# Nanobody mutations against an enediyne antibiotic chromoprotein

The target was the enediyne antibiotic chromoprotein from Actinomadura.

Target sequence: MAGVTATMGMGLLMGAQTGALADVAPTAPTATVTPSTGLTDGATVQIAASGFGANETLTAGQCATVDGKAACNVNNRTELTTDGSGGASAAMVVNRSFEAVFADDGTFAGTVDCGTAACYIGVGNFSGQGDQVPIGFR

Starting nanobody, numbered sequentially along the chain: QVQLVESGGGLVQPRGSLRLSCAASGFTFSLYTMSWYRQAPGKEREMVSTIGLIFNKANYSDSVKGRFTISRDNAKNTVYLHMNSLKPEDTAVYYCNAKGRYYDPWGQGTQVTVSS

A model of the two together, with the target as the first chain:
Amino acid sequence: MAGVTATMGMGLLMGAQTGALADVAPTAPTATVTPSTGLTDGATVQIAASGFGANETLTAGQCATVDGKAACNVNNRTELTTDGSGGASAAMVVNRSFEAVFADDGTFAGTVDCGTAACYIGVGNFSGQGDQVPIGFR
Amino acid sequence: QVQLVESGGGLVQPRGSLRLSCAASGFTFSLYTMSWYRQAPGKEREMVSTIGLIFNKANYSDSVKGRFTISRDNAKNTVYLHMNSLKPEDTAVYYCNAKGRYYDPWGQGTQVTVSS
């Protein structure tokens, strides 16, 4: 464990990357949603994202899978901008039932009822990285 | 009124770069999938790139993959196409398209010409 000594000045280690970053496996982007169960229609949830790029724009939305594709709430979505460490947080309103559009092409997907469909909060970027957090309504 | 207006086209040298912009009005931009298409003389209009509403990976045609990047700024109601390493075969009129629940508008297009 030769000191992973980050050299901050002009004398940085030649031929070595910043040691702390060079040997660390990338962590997958993740999200948490609080609360994620026992929700009522119109509840506000807190979304926390981590493991993304710094200063990156993410989107979050309430979705279900319809015909094998993500179908998301047209009325409730939010954007998050990550900080220098790749994290972000935001609040979002969730609904038990919502009119949905397909996330990929914007076409109408019908009405989703989270009492019968498995709903989740999706958080991600447009590079294909993200996380999905199941949510449950009482 | 629903409207898309493209800008940023022009004449550029091979291996050059351009950024196209498409400004939207008259609908809730953040709820629409945005796409760029192009049409070269004598050719069919073809998809260049598409960016979804939320966390879906952006898509690119094989001919532009690795050279072009689509992005959107929902605060400015604008979608961009960042075009790098341009080739003469990229010469075309580039069109912006939005698709969502109520509308499927097209812009009037902006000409991109890459000199040979």

Every structure and every change in binding described here was computed, not measured.

Mutant 1. The binder received serine in place of Thr33 (CDR1) and phenylalanine in place of Leu53 (CDR2); predicted binding diminished. The mutations removed a methyl group and added an aromatic ring. Neither the starting design nor the mutant could be placed reliably on the target, so no contacts explained the difference.

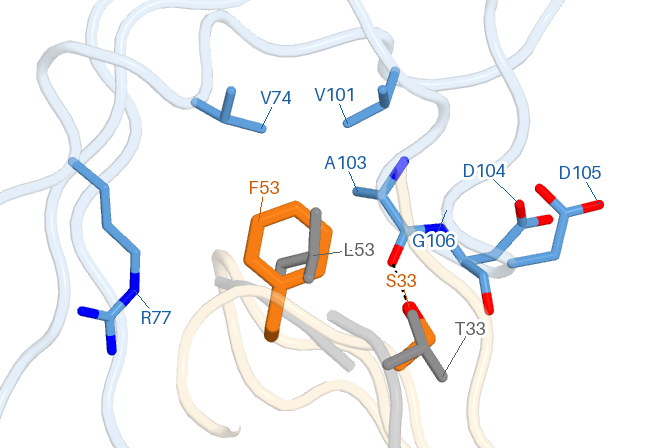
Ser33 and Phe53 with target Arg77 and Ala103 to Gly106, showing old side chains in gray, new ones in orange and target residues in blue. Here and below, any dashes link polar atoms that lie close in one sampled model; only those that persist from model to model count as bonds in the text.

Mutant 2. With threonine in place of Ile54 (CDR2) and serine in place of Gly100 (CDR3), predicted binding was weaker than for the starting design. Both positions gained a hydroxyl group, but the binding mode remained uncertain.

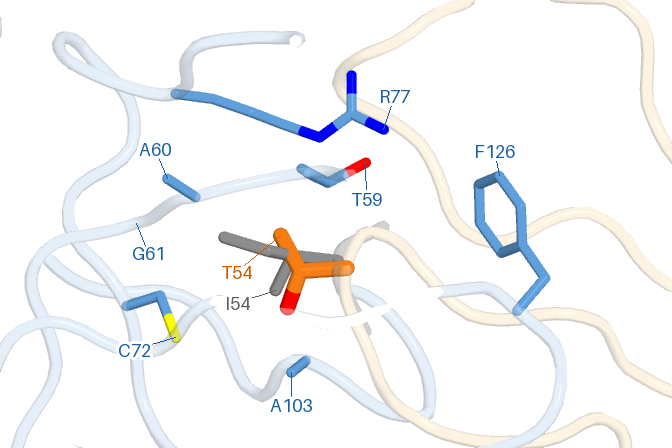
Threonine in place of Ile54, with target Thr59, Cys72 and Arg77.

Mutant 3. When methionine went in place of Leu31 (CDR1) and glutamate in place of Arg101 (CDR3), predicted binding went down. The second mutation reversed a charge, but without a dependable model of the complex its role could not be judged.

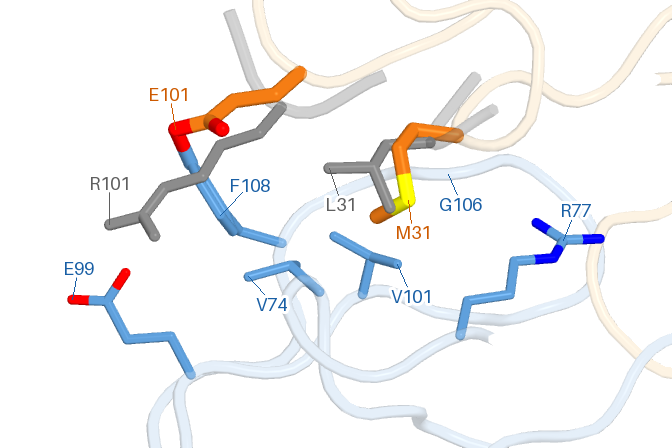
Met31 and Glu101 with target Val74, Arg77, Glu99 and Phe108.

Mutant 4. The complex bearing leucine in place of Ile51 and tyrosine in place of Phe55, both in CDR2, was predicted to be looser than the starting one. These conservative changes, a shifted branch and an added hydroxyl, left the binder's placement unresolved.

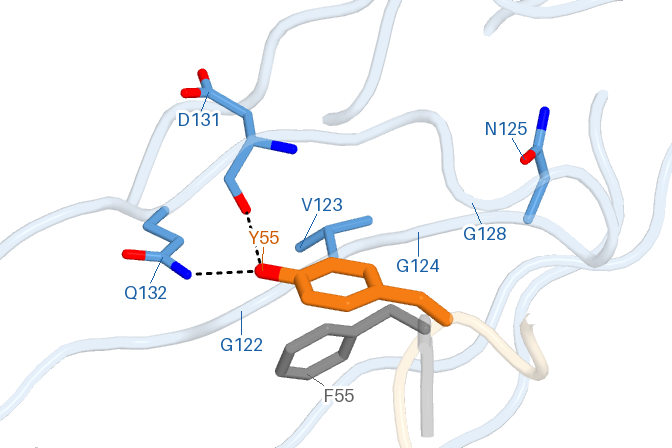
Tyrosine in place of Phe55, with target Gly122, Gly124 and Gln132.

Mutant 5. The binder received serine in place of Thr33 and phenylalanine in place of Gly52 (CDR2); computed binding diminished. A ring at a former glycine adds bulk and restricts the backbone, though the model was too uncertain to show whether either mattered.

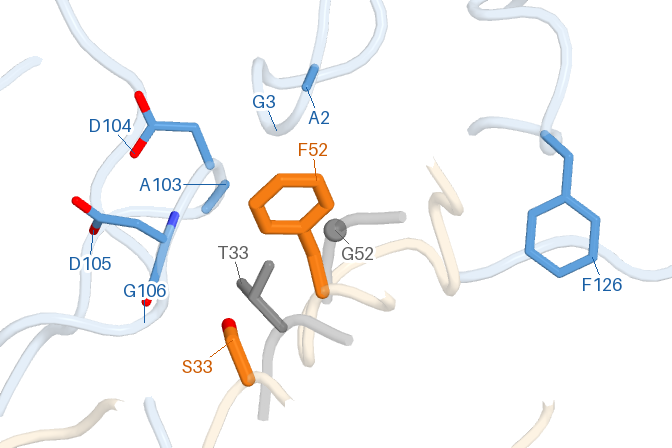
Ser33 and Phe52 with target Ala103 to Gly106 and Phe126.

Mutant 6. With aspartate in place of Leu53 and phenylalanine in place of Asn56, predicted binding was weaker than at the start. CDR2 lost a hydrophobic side chain at one position and gained one at another, again without trustworthy contacts.

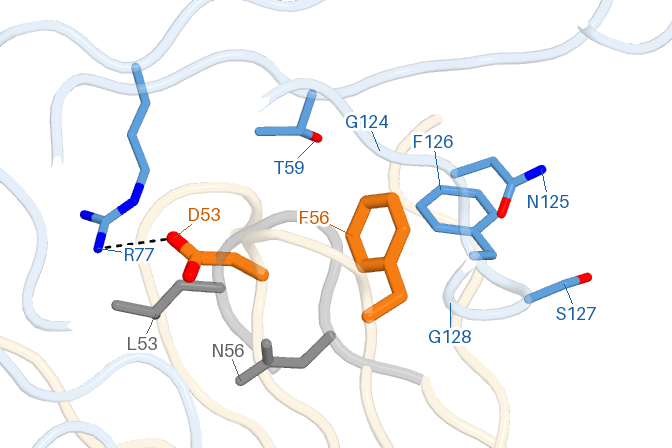
Asp53 and Phe56 with target Thr59, Arg77 and Phe126.

Mutant 7. When CDR1 took arginine in place of Ser30 and proline in place of Thr33, predicted binding went down. Arginine added a positive charge and proline constrained the backbone, but no clear binding mode emerged.

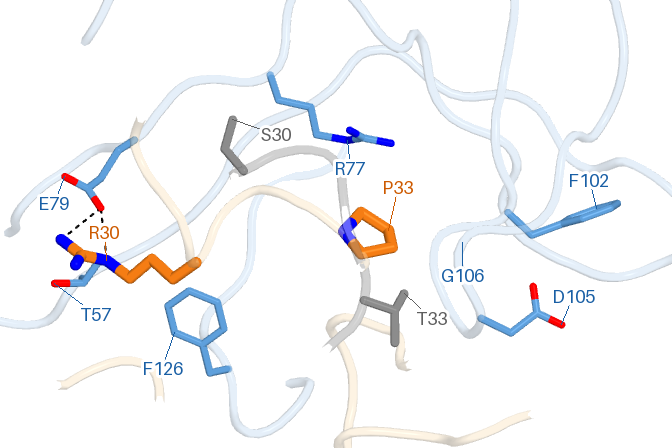
Arg30 and Pro33 with target Arg77, Glu79 and Asp105.

Mutant 8. The complex bearing phenylalanine in place of Leu31 and aspartate in place of Thr33 was expected to be looser than the starting one. CDR1 became bulkier and more acidic, and its position on the target stayed in doubt.

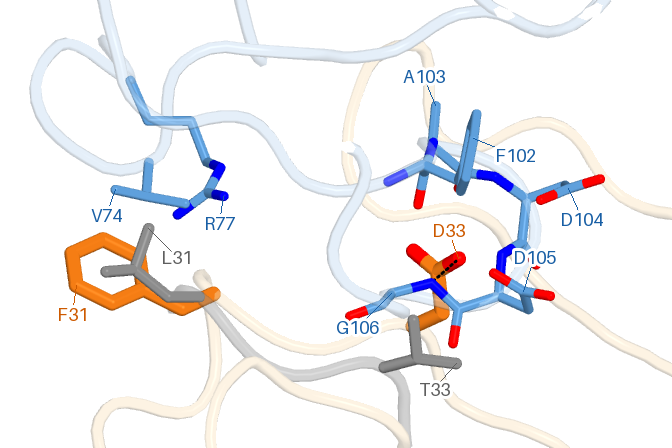
Phe31 and Asp33 with target Val74, Arg77, Asp104 and Asp105.

Mutant 9. The binder received threonine in place of Ile51 and histidine in place of Arg101; predicted binding diminished. Position 51 became more polar and position 101 lost most of its charge. No reliable interface accounted for the result.

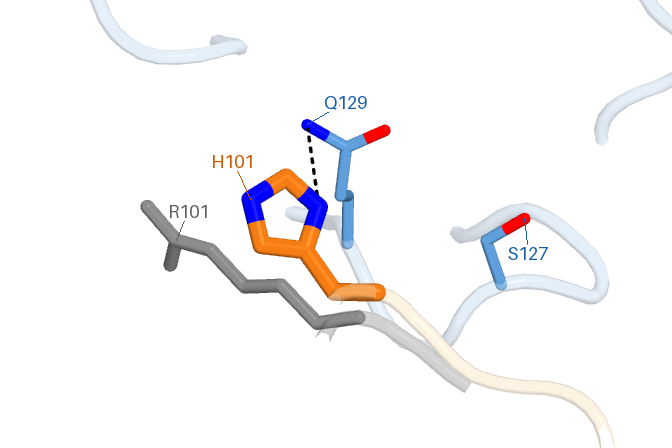
Histidine in place of Arg101, with target Ser127 and Gln129 and the old binder overlaid on the new pose.

Mutant 10. With asparagine in place of Lys57 (CDR2) and threonine in place of Gly100, computed binding was weaker than for the starting design. These neutral polar side chains did not settle the binder's placement, and the starting sequence remained the best design so far.

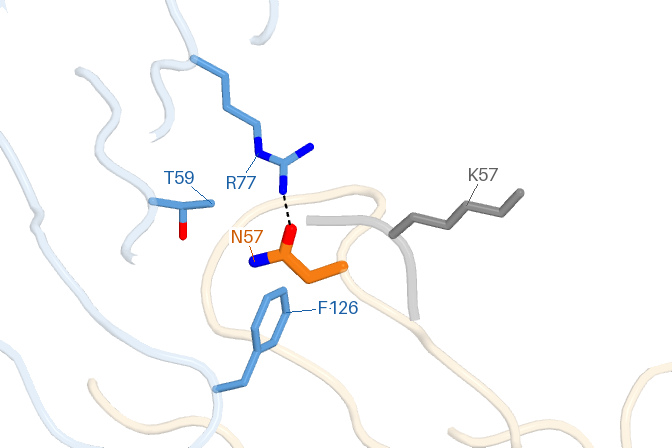
Asparagine in place of Lys57, with target Thr59, Arg77 and Phe126 and the old binder overlaid on the new pose.

Mutant 11. When leucine went in place of Ile54 and valine in place of Asn56, predicted binding went up sharply. A well-defined complex appeared for the first time. The binder's Leu54 packed against target Thr59, Cys72 and Arg77 and made a backbone-to-backbone hydrogen bond with Ala103, while Val56 rested against target Ala103 and Asp104. Leucine branches one carbon farther from the backbone than isoleucine, which may have suited this site, and valine offered a compact nonpolar surface. Their separate contributions were unknown. Both were carried forward in the new best design so far.

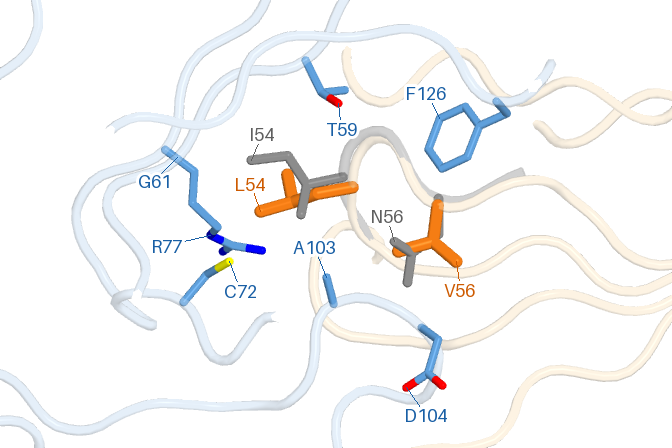
Leu54 and Val56 with target Thr59, Cys72, Arg77, Ala103 and Asp104.

Mutant 12. The complex bearing glycine in place of Leu54 and threonine in place of Ala58 (CDR2) was predicted to be far looser than that of the best design so far. Gly54 lost leucine's contacts and only grazed target Thr59, Asn125 and Phe126, whereas position 58 kept its backbone hydrogen bond to Phe126. The binder's Leu53 gained contacts with target Thr59 and Arg77, but Ser30 lost its hydrogen bonds to Arg77 and Thr33 lost its bond to Asp105. Removing the leucine side chain was the likelier cause, although it was not tested alone.

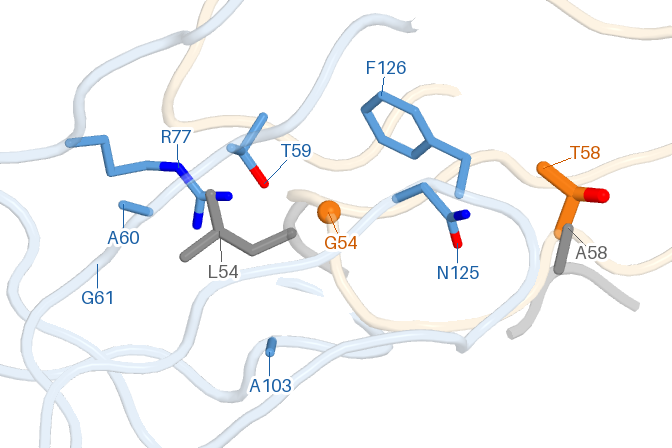
Gly54 and Thr58 with target Thr59, Arg77, Asn125 and Phe126.

Mutant 13. The binder received serine in place of Leu53 and tyrosine in place of Leu54; predicted binding diminished greatly. Leu53 had touched target Gly106 and formed a backbone hydrogen bond with Ala103, whereas Ser53 bonded to Arg77. Tyr54 packed against target Gly61, Cys72, Arg77 and Ala103 and hydrogen-bonded to the Asn73 backbone, but gave up the Thr59 contact and the backbone bond to Ala103. CDR3 also gained contacts with target Thr107 and Phe108. These additions apparently could not replace the original fit of CDR2, and mutant 11 remained the best design so far.

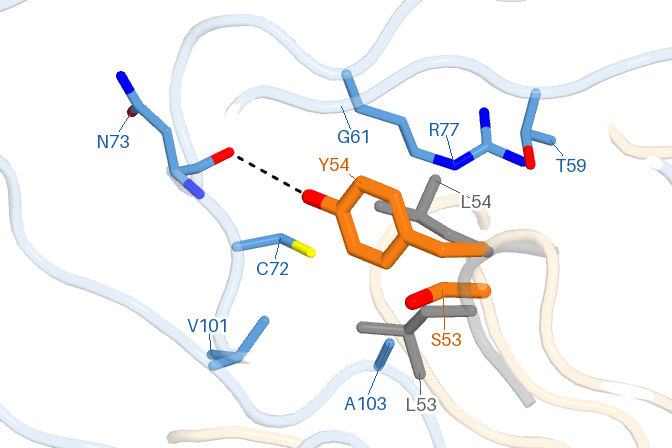
Ser53 and Tyr54 with target Gly61, Cys72, Asn73, Arg77 and Ala103.

Mutant 14. With glycine in place of Lys57 and arginine in place of Gly100, predicted binding was stronger than for the best design so far. Lys57 had lain against target Ser127 and Gly128, which glycine only brushed. Gly100 had made no lasting contact, but Arg100 packed against target Val74 and hydrogen-bonded to its backbone and to Asn75. Arginine's length and hydrogen-bond donors plausibly suited that loop. The binder also shifted: Leu31 met target Asn75, Thr33 replaced Leu53 against Gly106, Leu54 reached Ala60, and Ser30 lost its bonds to Arg77. Neither mutation could be credited alone, and both were kept.

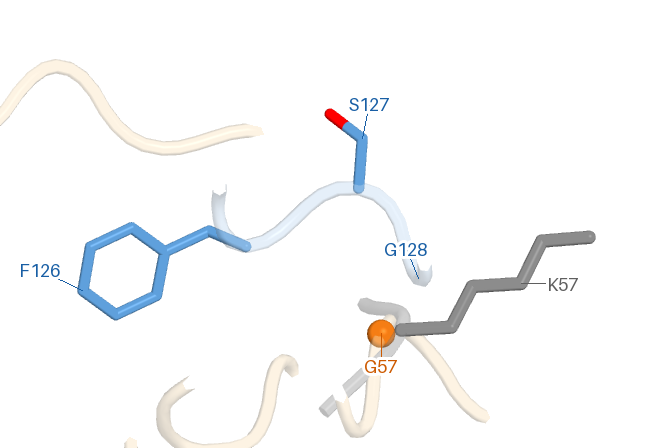
Glycine in place of Lys57, with target Phe126, Ser127 and Gly128.

Mutant 15. When leucine went in place of Ser30 and valine in place of Ile51, predicted binding went up again. Ser30 had only skimmed target Thr59, Arg77 and Glu79, while Leu30 packed against Thr59, Glu79 and Phe126. The shorter Val51 lost most of isoleucine's contact with Phe126. Leucine's larger nonpolar surface probably outweighed that loss, though the pair was not separated. This became the best design so far.

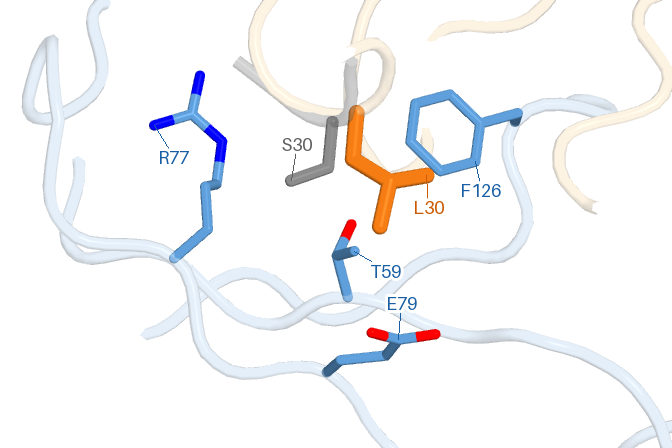
Leucine in place of Ser30, with target Thr59, Arg77, Glu79 and Phe126.

Mutant 16. The complex bearing lysine in place of Leu31 and isoleucine in place of Leu54 was predicted to be far looser than that of the best design so far. Leu31 had packed against target Asn75 and Arg77. Leu54 had packed against Thr59, Ala60, Gly61 and Cys72, with backbone hydrogen bonds to Asn125 and Phe126. The mutant could no longer be placed reliably. Lysine may have been repelled by Arg77, or isoleucine's branching may have fitted poorly.

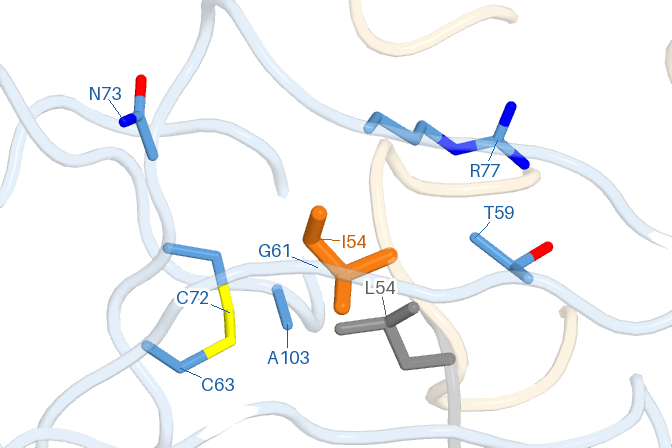
Isoleucine in place of Leu54, with target Thr59, Gly61, Cys63 and Cys72.

Mutant 17. The binder received isoleucine in place of Leu54 and phenylalanine in place of Arg100; predicted binding diminished greatly from that of mutant 15. The defined binding mode again disappeared. Phenylalanine's side chain could not supply arginine's hydrogen bonds to target Val74 and Asn75. However, every design with Ile54 had lacked a reliable placement, which suggested that side-chain shape at this position mattered too.

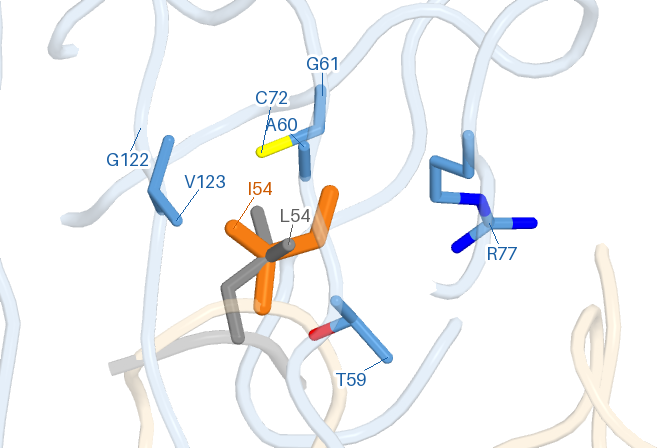
Isoleucine in place of Leu54, with target Thr59, Ala60, Gly61 and Cys72.

Mutant 15 was the best design overall, with a confidently modelled interface and far stronger predicted binding than the start. It carried the new residues Leu30, Val51, Leu54, Val56, Gly57 and Arg100.

Final sequence: QVQLVESGGGLVQPRGSLRLSCAASGFTFLLYTMSWYRQAPGKEREMVSTVGLLFVGANYSDSVKGRFTISRDNAKNTVYLHMNSLKPEDTAVYYCNAKRRYYDPWGQGTQVTVSS

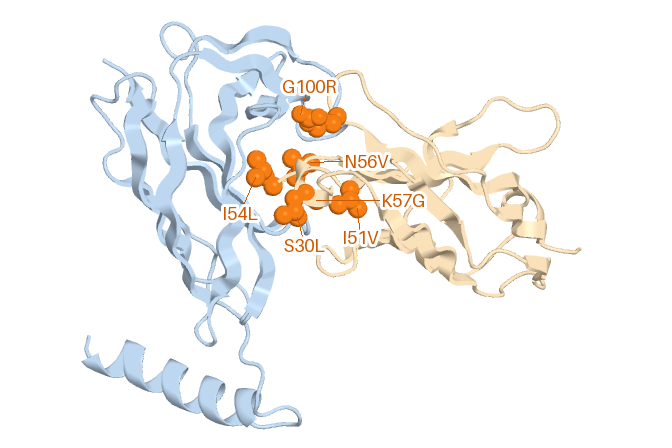
The final complex, with the target in pale blue, the binder in pale orange and side chains that differ from the start as orange spheres.

Against this target, the predictions favored a hydrophobic CDR2 with backbone hydrogen bonds to the target's loops. Leu54 lay against target Thr59 to Gly61 and Cys72 and bonded to Asn125 and Phe126. Leu53 bonded to target Ala103, and the compact Val56 covered Ala103 and Asp104. The aromatic Phe55 contacted target Ala70, Tyr120, Gly122, Gly130 and Gln132. In CDR1, the favored design had leucines at 30 and 31, against target Phe126 and Arg77 respectively, and a small polar Thr33 bonded to the Asp105 backbone.

In CDR3, the predictions favored long, positively charged side chains: Arg100 bonded to target Val74 and Asn75, and Arg101 formed a salt bridge with Glu99. The binder's Arg101 and Tyr102 also packed against target Phe108.

The changes most clearly disfavored were glycine, tyrosine or isoleucine in place of Leu54. Serine at 53, threonine at 58, lysine at 31 and phenylalanine at 100 each accompanied one of these in a large predicted loss. Because mutations always came in pairs, all these single-position preferences remained inferences.